# Side-chain replacements in a minibinder against an Actinomycetes DUF4865 family protein

Target, a DUF4865 family protein from Actinomycetes: MSLHYEVVFTCFLREDTPAPVLGALRWHLGLTEEPPRGYGEEEHAYPLLSPDPHSRLPGGDFASLRLQDEGWGLYSRTYWLDDDMGELVTLLDLLAPHIARPGPGGFFREEDETRPTVFTFRDGAYEALKP

Starting minibinder, 64 residues: MDKTFREELDEILENLESFPDDLAILKAVYGVVKYFKKNGLYTEEDKEYFKEVKKKVREFMRSR

Structure prediction before any mutation:
């Protein structure tokens, strides 16, 4: 009944990304129990990239953040209800200023659709492209 | 500002083609929902109407 989306981030953040930003990201990924002080203080805030154990996506959800030669490699896949799609810009606003390389950084796709909407990063901003 | 939830969303729906991309649409649509929720203005009638709004936005995004 409920409509779901596959949401994928696959991008590098600059190695010098501020610690509060990395802390917020780790909390979103479910890698820490509490958000950084001052982040997520608004009512109903919740981690957005934590793997859903009930995901119906093939292979399930996953969340990873690793320091690599290219910077902080973010690779996550999350099964979102359509009502969660309003929070996509929350994540994009957090990440875009710190993206290491311009270009594609992930996508979202309705689970019954074949074409993703790719979000791309450039100059501290983001935009979408449907191929 | 005195527009109702329905009026705000109807304006967005009438102008979907003028948005630069799907993210801008999502930001605008869910921005209205956030505003009404945060200010205690989001009613059960609004919630029901939003189901129709989501359907129209989805159909538009699929058509691109």
């Amino acid at each position: 009944m409920s409509l779901h989306y596959e949401v994928v981030f696959t991008c590098f953040l600059r190695e010098d990304t501020p610690a509060p930003v990395l802390g917020a990201l780790r909390w979103h990924l479910g890698l820490t129990e509490e958000p950084p002080r001052g982040y997520g203080e608004e009512e109903h805030a919740y981690p957005l990239l934590s793997p859903d154990p009930h995901s119906r996506l093939p292979g399930g959800d996953f969340a990873s953040l690793r320091l690599q030669d290219e910077g902080w490699g973010l690779y996550s896949r999350t099964y979102w209800l359509d009502d969660d799609m309003g929070e996509l810009v929350t994540l994009l606003d957090l990440l875009a200023p710190h993206i290491a390389r311009p270009g594609p950084g992930g996508f979202f796709r309705e689970e019954d659709e074949t074409r993703p909407t790719v979000f791309t990063f450039r100059d501290g901003a983001y935009e979408a492209l449907k191929p | 500002m005195d527009k109702t939830f329905r009026e705000e969303l109807d304006e967005i729906l009438e102008n979907l083609e003028s948005f630069p991309d799907d993210l801008a649409i999502l930001k605008a649509v869910y921005g209205v929902v956030k505003y009404f929720k945060k200010n205690g203005l989001y009613t059960e009638e609004d919630k029901e109407y939003f189901k129709e709004v989501k359907k129209k936005v989805r159909e538009f995004m699929r058509s691109r």

The target site combined nonpolar helix and strand residues (M85, L88, V89, L92, F108, Y126, A128) with acidic patches at D82/D83 and E110/D112/E113. The binder faced it mainly through helices 2 and 3. All structures and binding effects here were computed, and would need confirming by experiment.

Each trial was compared with the reference, the best design so far, initially the starting sequence.

## Trial 1: D to N at position 22, F to N at position 50

Binder D22, at the start of helix 2, grazed target F108, T117 and K130, while F50 in helix 3 brushed target D83. The predicted effect was strongly negative. No reliable binding arrangement emerged. Losing the phenyl ring may have destabilized the binder, but the replacements were not tested separately.

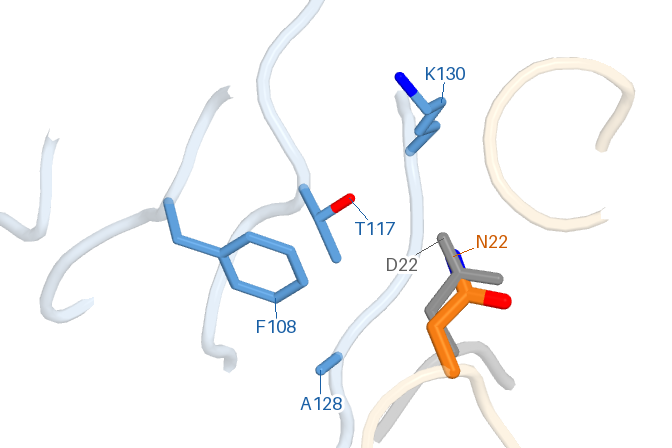
D to N at position 22 near target F108, T117, A128 and K130, with the old side chain gray, the new one orange and target residues blue. These views use one predicted model apiece and draw its polar contacts as dashes; the text goes by what most predictions agree on, which may be fewer bonds.

## Trial 2: D to H at position 21, K to R at position 34

Binder loop residue D21 rested against target A128 and hydrogen-bonded to its backbone; K34 in helix 2 formed a salt bridge with target E87. The calculation heavily disfavored the pair and could not place the binder with confidence. Since arginine preserves the positive charge, histidine seemed the likelier cause.

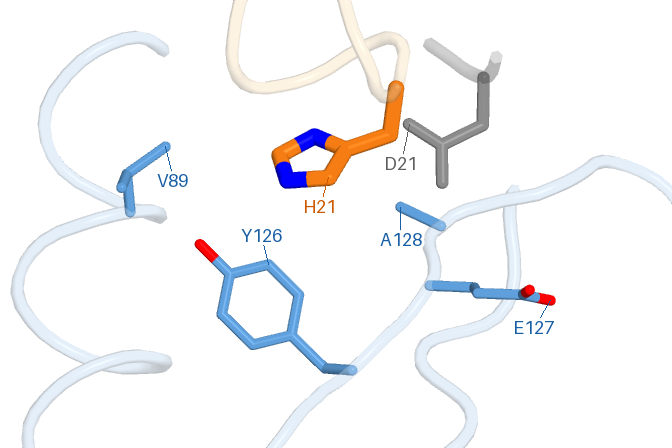
D to H at position 21, with target V89, Y126, E127 and A128.

## Trial 3: L to H at position 23

Binder L23 in helix 2 nestled among target L88, L92, Y126 and A128. By the model, the variant was far less likely to bind. Its position was uncertain; a rigid, polar ring probably fitted this nonpolar pocket poorly.

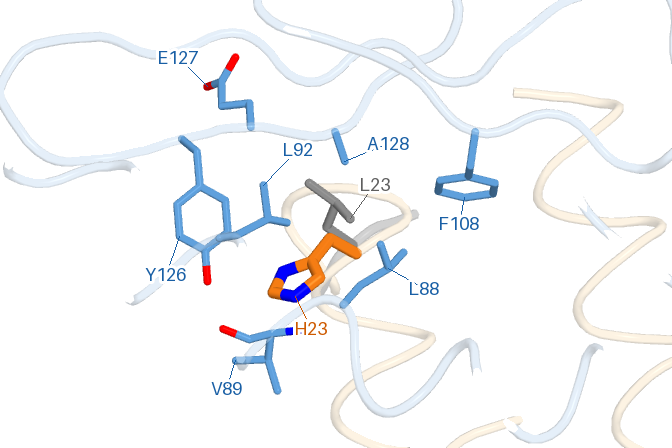
L to H at position 23, with target L88, L92, Y126 and A128.

## Trial 4: L to R at position 23

Arginine replaced the same leucine in the pocket by target L88 and L92. This was predicted to be very harmful. No dependable complex formed, plausibly because burying a long, charged side chain is costly.

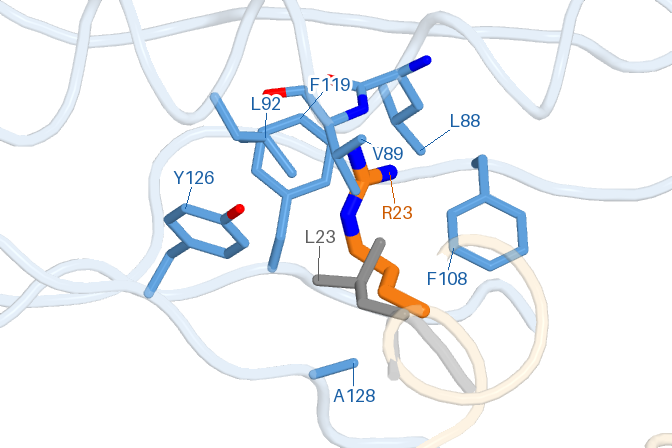
L to R at position 23, overlaid on the reference pose near target L88, L92 and Y126.

## Trial 5: F to Y at position 19, D to E at position 22

Binder loop residue F19 had no lasting target contact, and D22 only skimmed target F108, T117 and K130. The predicted effect was neutral, so the reference stayed. The longer E22 lay against target F108 and T117, hydrogen-bonded to T117 and formed a salt bridge with K130, while binder Y19 remained unengaged. The added contacts brought no evident gain.

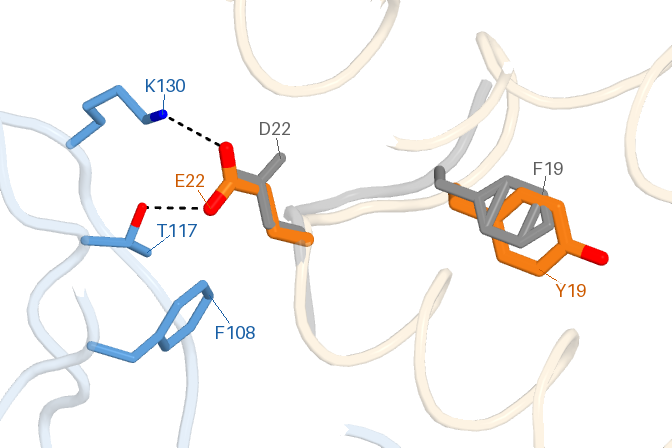
D to E at position 22 and F to Y at position 19, with target F108, T117 and K130.

## Trial 6: Y to N at position 30

Binder Y30 in helix 2 covered target D83, M85 and G86 and hydrogen-bonded to the backbone of D82. The modelled interface deteriorated sharply, leaving no well-defined pose. Asparagine was probably too small and polar to stand in for a ring lying over the target helix.

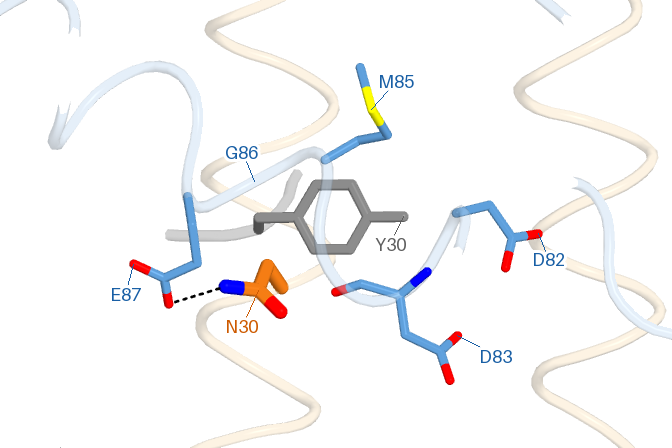
Y to N at position 30, with target D82, D83, M85 and G86.

## Trial 7: R to S at position 64

The binder's terminal R64 hydrogen-bonded through its backbone to target R115. Serine was predicted to be harmless, but was not adopted. S64 made only faint contact with R115, suggesting that the bond contributed little.

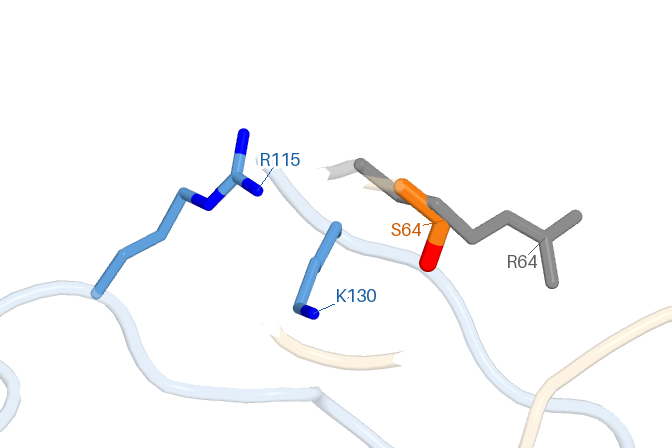
R to S at position 64, with target R115 and K130.

## Trial 8: L to R at position 23, F to L at position 50

Binder L23 occupied the pocket by target L88 and L92, and F50 lightly touched target D83. The combination was strongly disfavored by the calculation and gave no trustworthy placement. Arginine alone had done the same, so the effect of binder L50 could not be read.

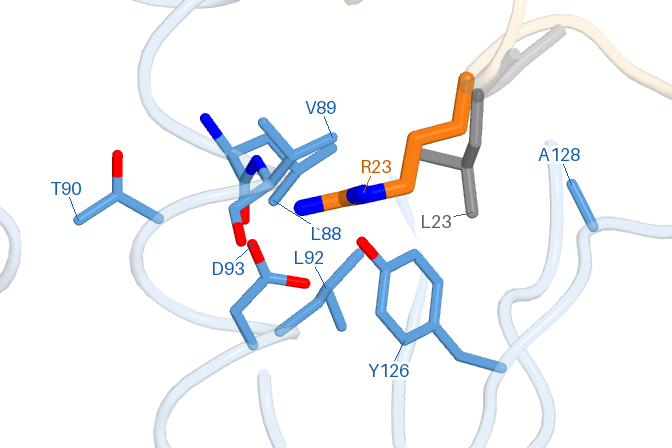
L to R at position 23, overlaid on the reference pose near target L88, V89, L92 and D93.

## Trial 9: Y to R at position 30

Binder Y30, lying across target D83, M85 and G86, gave way to arginine. Binding became much less likely, by the model, and the pose was unresolved. Despite the acidic target residues nearby, positive charge apparently could not substitute for the ring.

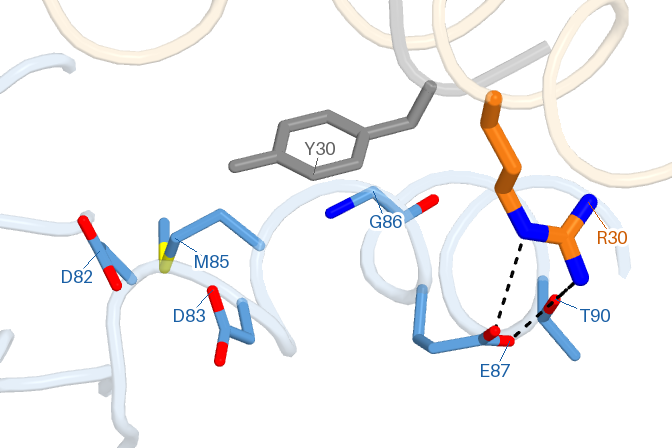
Y to R at position 30, with target D82, D83, G86 and E87.

## Trial 10: D to M at position 21

This replacement removed the binder aspartate bonded to the backbone of target A128. A large negative effect was predicted, with no convincing complex. Together with trial 2, this suggested that the loop needed a short hydrogen-bond acceptor here.

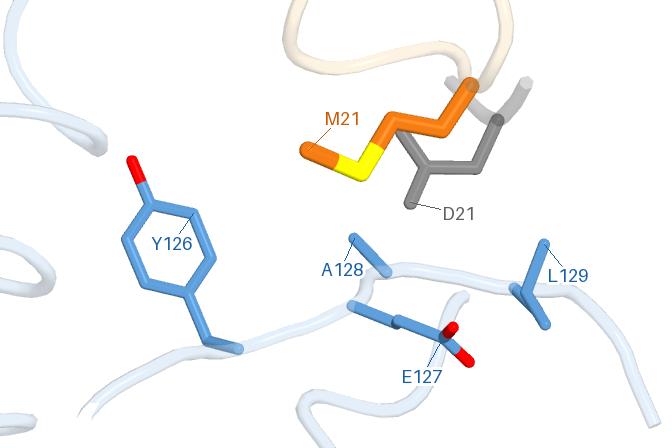
D to M at position 21, with target Y126, E127, A128 and L129.

## Trial 11: L to F at position 26, K to H at position 54

Binder L26 in helix 2 touched target M85, and K54 in helix 3 formed salt bridges with target D82 and D83. The modelled interface deteriorated greatly.

F26 reached target Y5 and F108 as well as M85. H54 hydrogen-bonded to target D82 but lacked the salt bridges. Binder M61 also lost its backbone bond to target K130, and R62 parted from target E113. Either the lost charge or the added bulk could have been responsible.

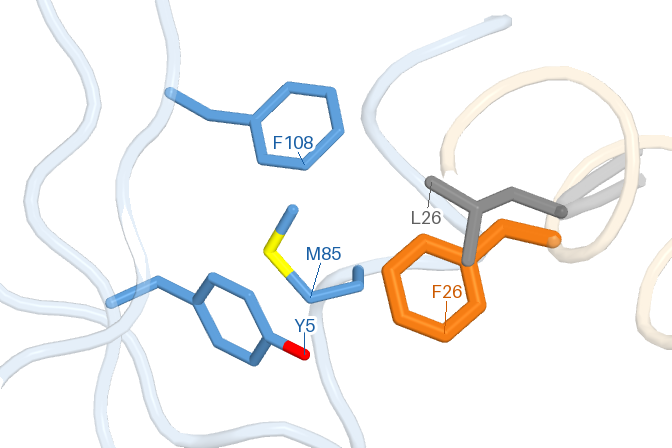
L to F at position 26, with target Y5, M85 and F108.

## Trial 12: D to E at position 22, L to W at position 23

Binder D22 sat loosely by target F108, T117 and K130, while L23 filled the neighboring pocket. The pair was predicted to be severely harmful, and the binder found no clear seat. Since E22 had been tolerated in trial 5, an oversized tryptophan was the probable cause.

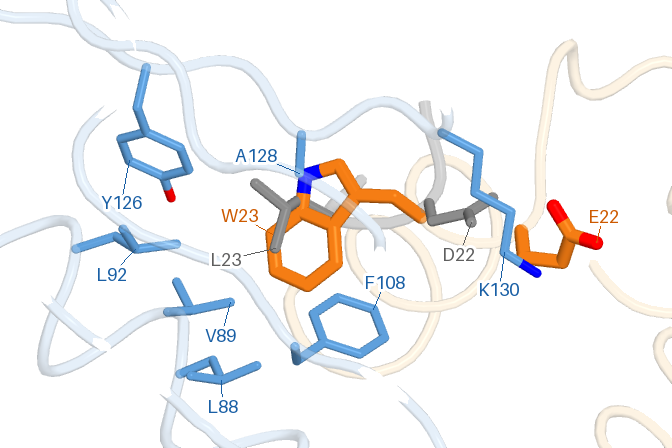
L to W at position 23 and D to E at position 22, with target L88, L92, F108 and K130.

## Trial 13: K to H at position 34

Binder K34 paired with target E87. The calculation disfavored its replacement. H34 held no stable target contact, and packing was lost between binder Y30 and target D83, and between binder R62 and target E113. Shorter and mostly neutral, histidine presumably could not sustain the salt bridge.

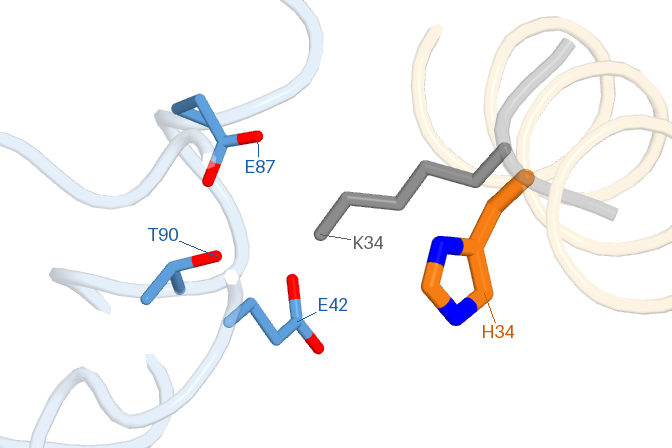
K to H at position 34, with target E42, E87 and T90.

## Trial 14: T to S at position 4

T4, in the binder's opening loop, had no persistent target contact. The prediction was essentially unchanged, and the reference was retained. S4 did not engage the target either, which likely explained the result.

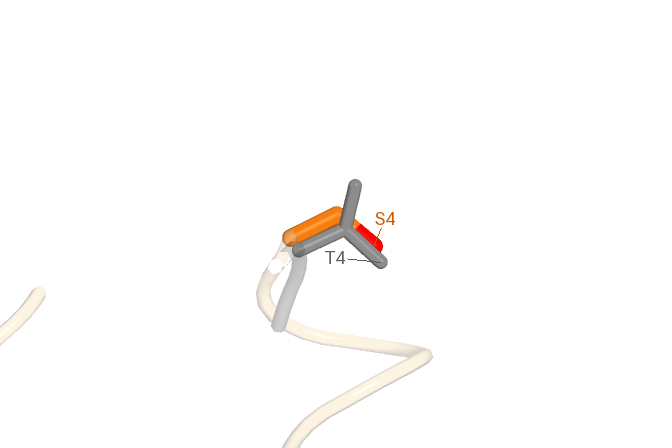
T to S at position 4, with no target residue near enough to draw.

## Trial 15: Y to F at position 30

Binder Y30 lay over target D83, M85 and G86 and bonded to the backbone of D82. Removing its hydroxyl had a positive predicted effect, and this variant became the reference.

F30 kept the packing without the hydrogen bond. Binder L23 gained contact with target F119, while R58 left target L3. The ring thus appeared to be the important feature, perhaps because glycine leaves a flat surface on the target helix. The hydroxyl's bond may not have repaid the cost of shedding water.

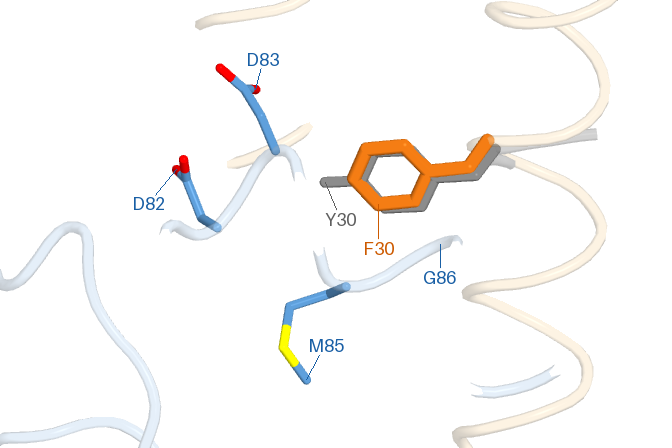
Y to F at position 30, with target D82, D83, M85 and G86.

## Trial 16: F to M at position 30, R to K at position 62

Binder F30 covered target D83, M85 and G86; R62 in helix 3 formed salt bridges with target E110 and D112. Against the new reference, the predicted effect was strongly negative.

M30 touched target G86 and V89, and K62 bridged only to E110. Binder L26, K27 and K54 lost packing with target M85, V89 and D82, respectively. Binder K34 gained a salt bridge to target E43, but D21 approached the like-charged target E127. The binder seemed to have shifted, though neither replacement could be singled out.

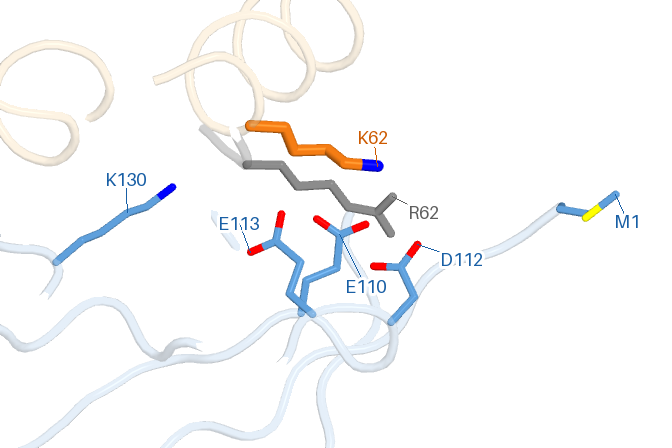
R to K at position 62, with target E110, D112 and E113.

## Trial 17: K to T at position 54

Binder K54 lay against target D82 and paired with the charges of D82 and D83. Threonine made binding far less likely, by the model. T54 no longer held the target, and binder L23, L26 and F30 lost contact with target Y126, M85 and D83, respectively. The long, positive lysine probably helped set the position of the whole binder.

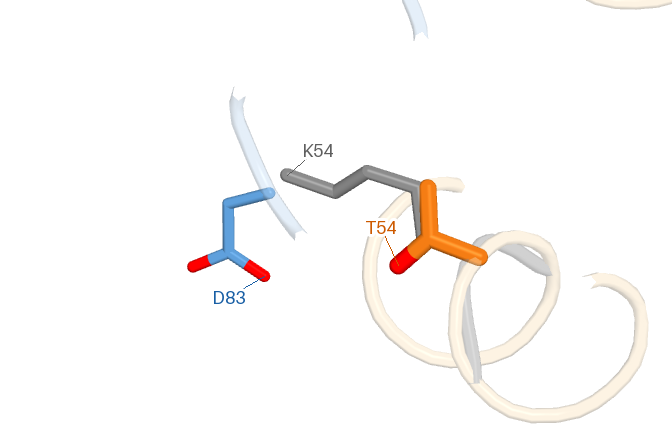
K to T at position 54 near target D83, with the old binder overlaid on the new pose.

## Trial 18: K to L at position 54, R to K at position 64

Binder K54 bridged to target D82 and D83, and the R64 backbone bonded to target R115. The pair was predicted to be harmful, though less so than threonine at 54. K64 preserved the backbone bond, while L54 touched D82 and D83 without salt bridges. As position 64 had tolerated serine, the missing charge at 54 was the likelier cause.

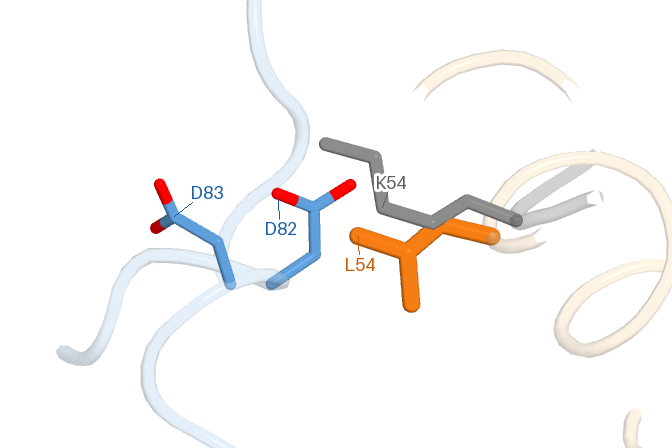
K to L at position 54, with target D82 and D83.

## Trial 19: D to T at position 22, L to T at position 23

Binder D22 grazed target F108, T117 and K130, while L23 contacted target L88, L92, F119, Y126 and A128. The modelled interface improved, and both replacements entered the reference.

T22 rested on target F108 and hydrogen-bonded to the backbone of A128, including through its own backbone. T23 retained contact with target L92 and Y126. Binder D21, R58 and M61 gained packing with target L129, L3 and Y5, respectively, although M61 lost its backbone bond to target K130. Compact side chains may have let the start of helix 2 settle against the target strand, but neither threonine was tested alone.

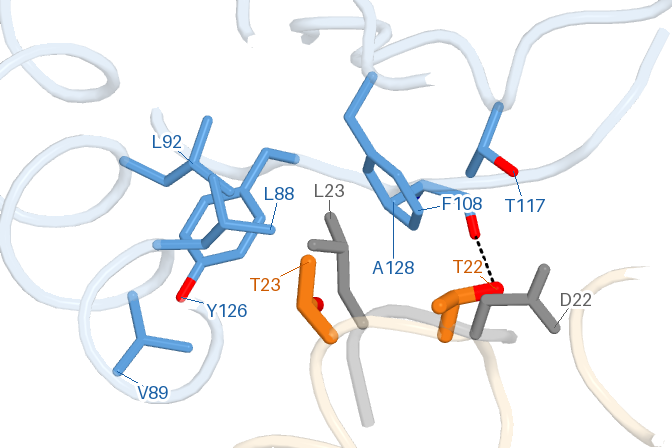
L to T at position 23 and D to T at position 22, with target L92, F108, Y126 and A128.

## The final design and the target's preferences

The best design carried D to T at position 22, L to T at position 23 and Y to F at position 30. The calculation strongly favored it over the start and placed its interface with confidence.

Final sequence: MDKTFREELDEILENLESFPDTTAILKAVFGVVKYFKKNGLYTEEDKEYFKEVKKKVREFMRSR

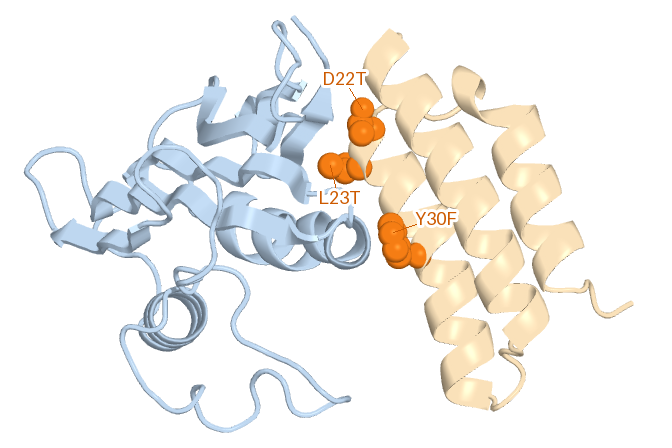
The final complex, with the target pale blue, the binder pale orange and side chains that differ from the start as orange spheres.

The predictions favored a close fit to the target strand around A128, with aspartate at binder position 21 and threonines together at 22 and 23. Binder position 30 was best served by an aromatic ring over target M85 and G86, preferably phenylalanine. Binder L26, K27 and M61 supplied further packing, though none was varied alone.

Opposite the acidic patches, the calculation favored long, positive side chains, most clearly binder K54 against target D82 and D83. Binder R58 and R62 paired with the loop around target E110, but their individual contributions were not isolated. Lysine was also preferred to histidine at binder position 34, although its salt bridge was absent from the final interface.

The choices to avoid in the binder, by these predictions, were histidine, arginine and probably tryptophan at 23, methionine and probably histidine at 21, loss of the ring at 30, and loss of the positive charge at 54.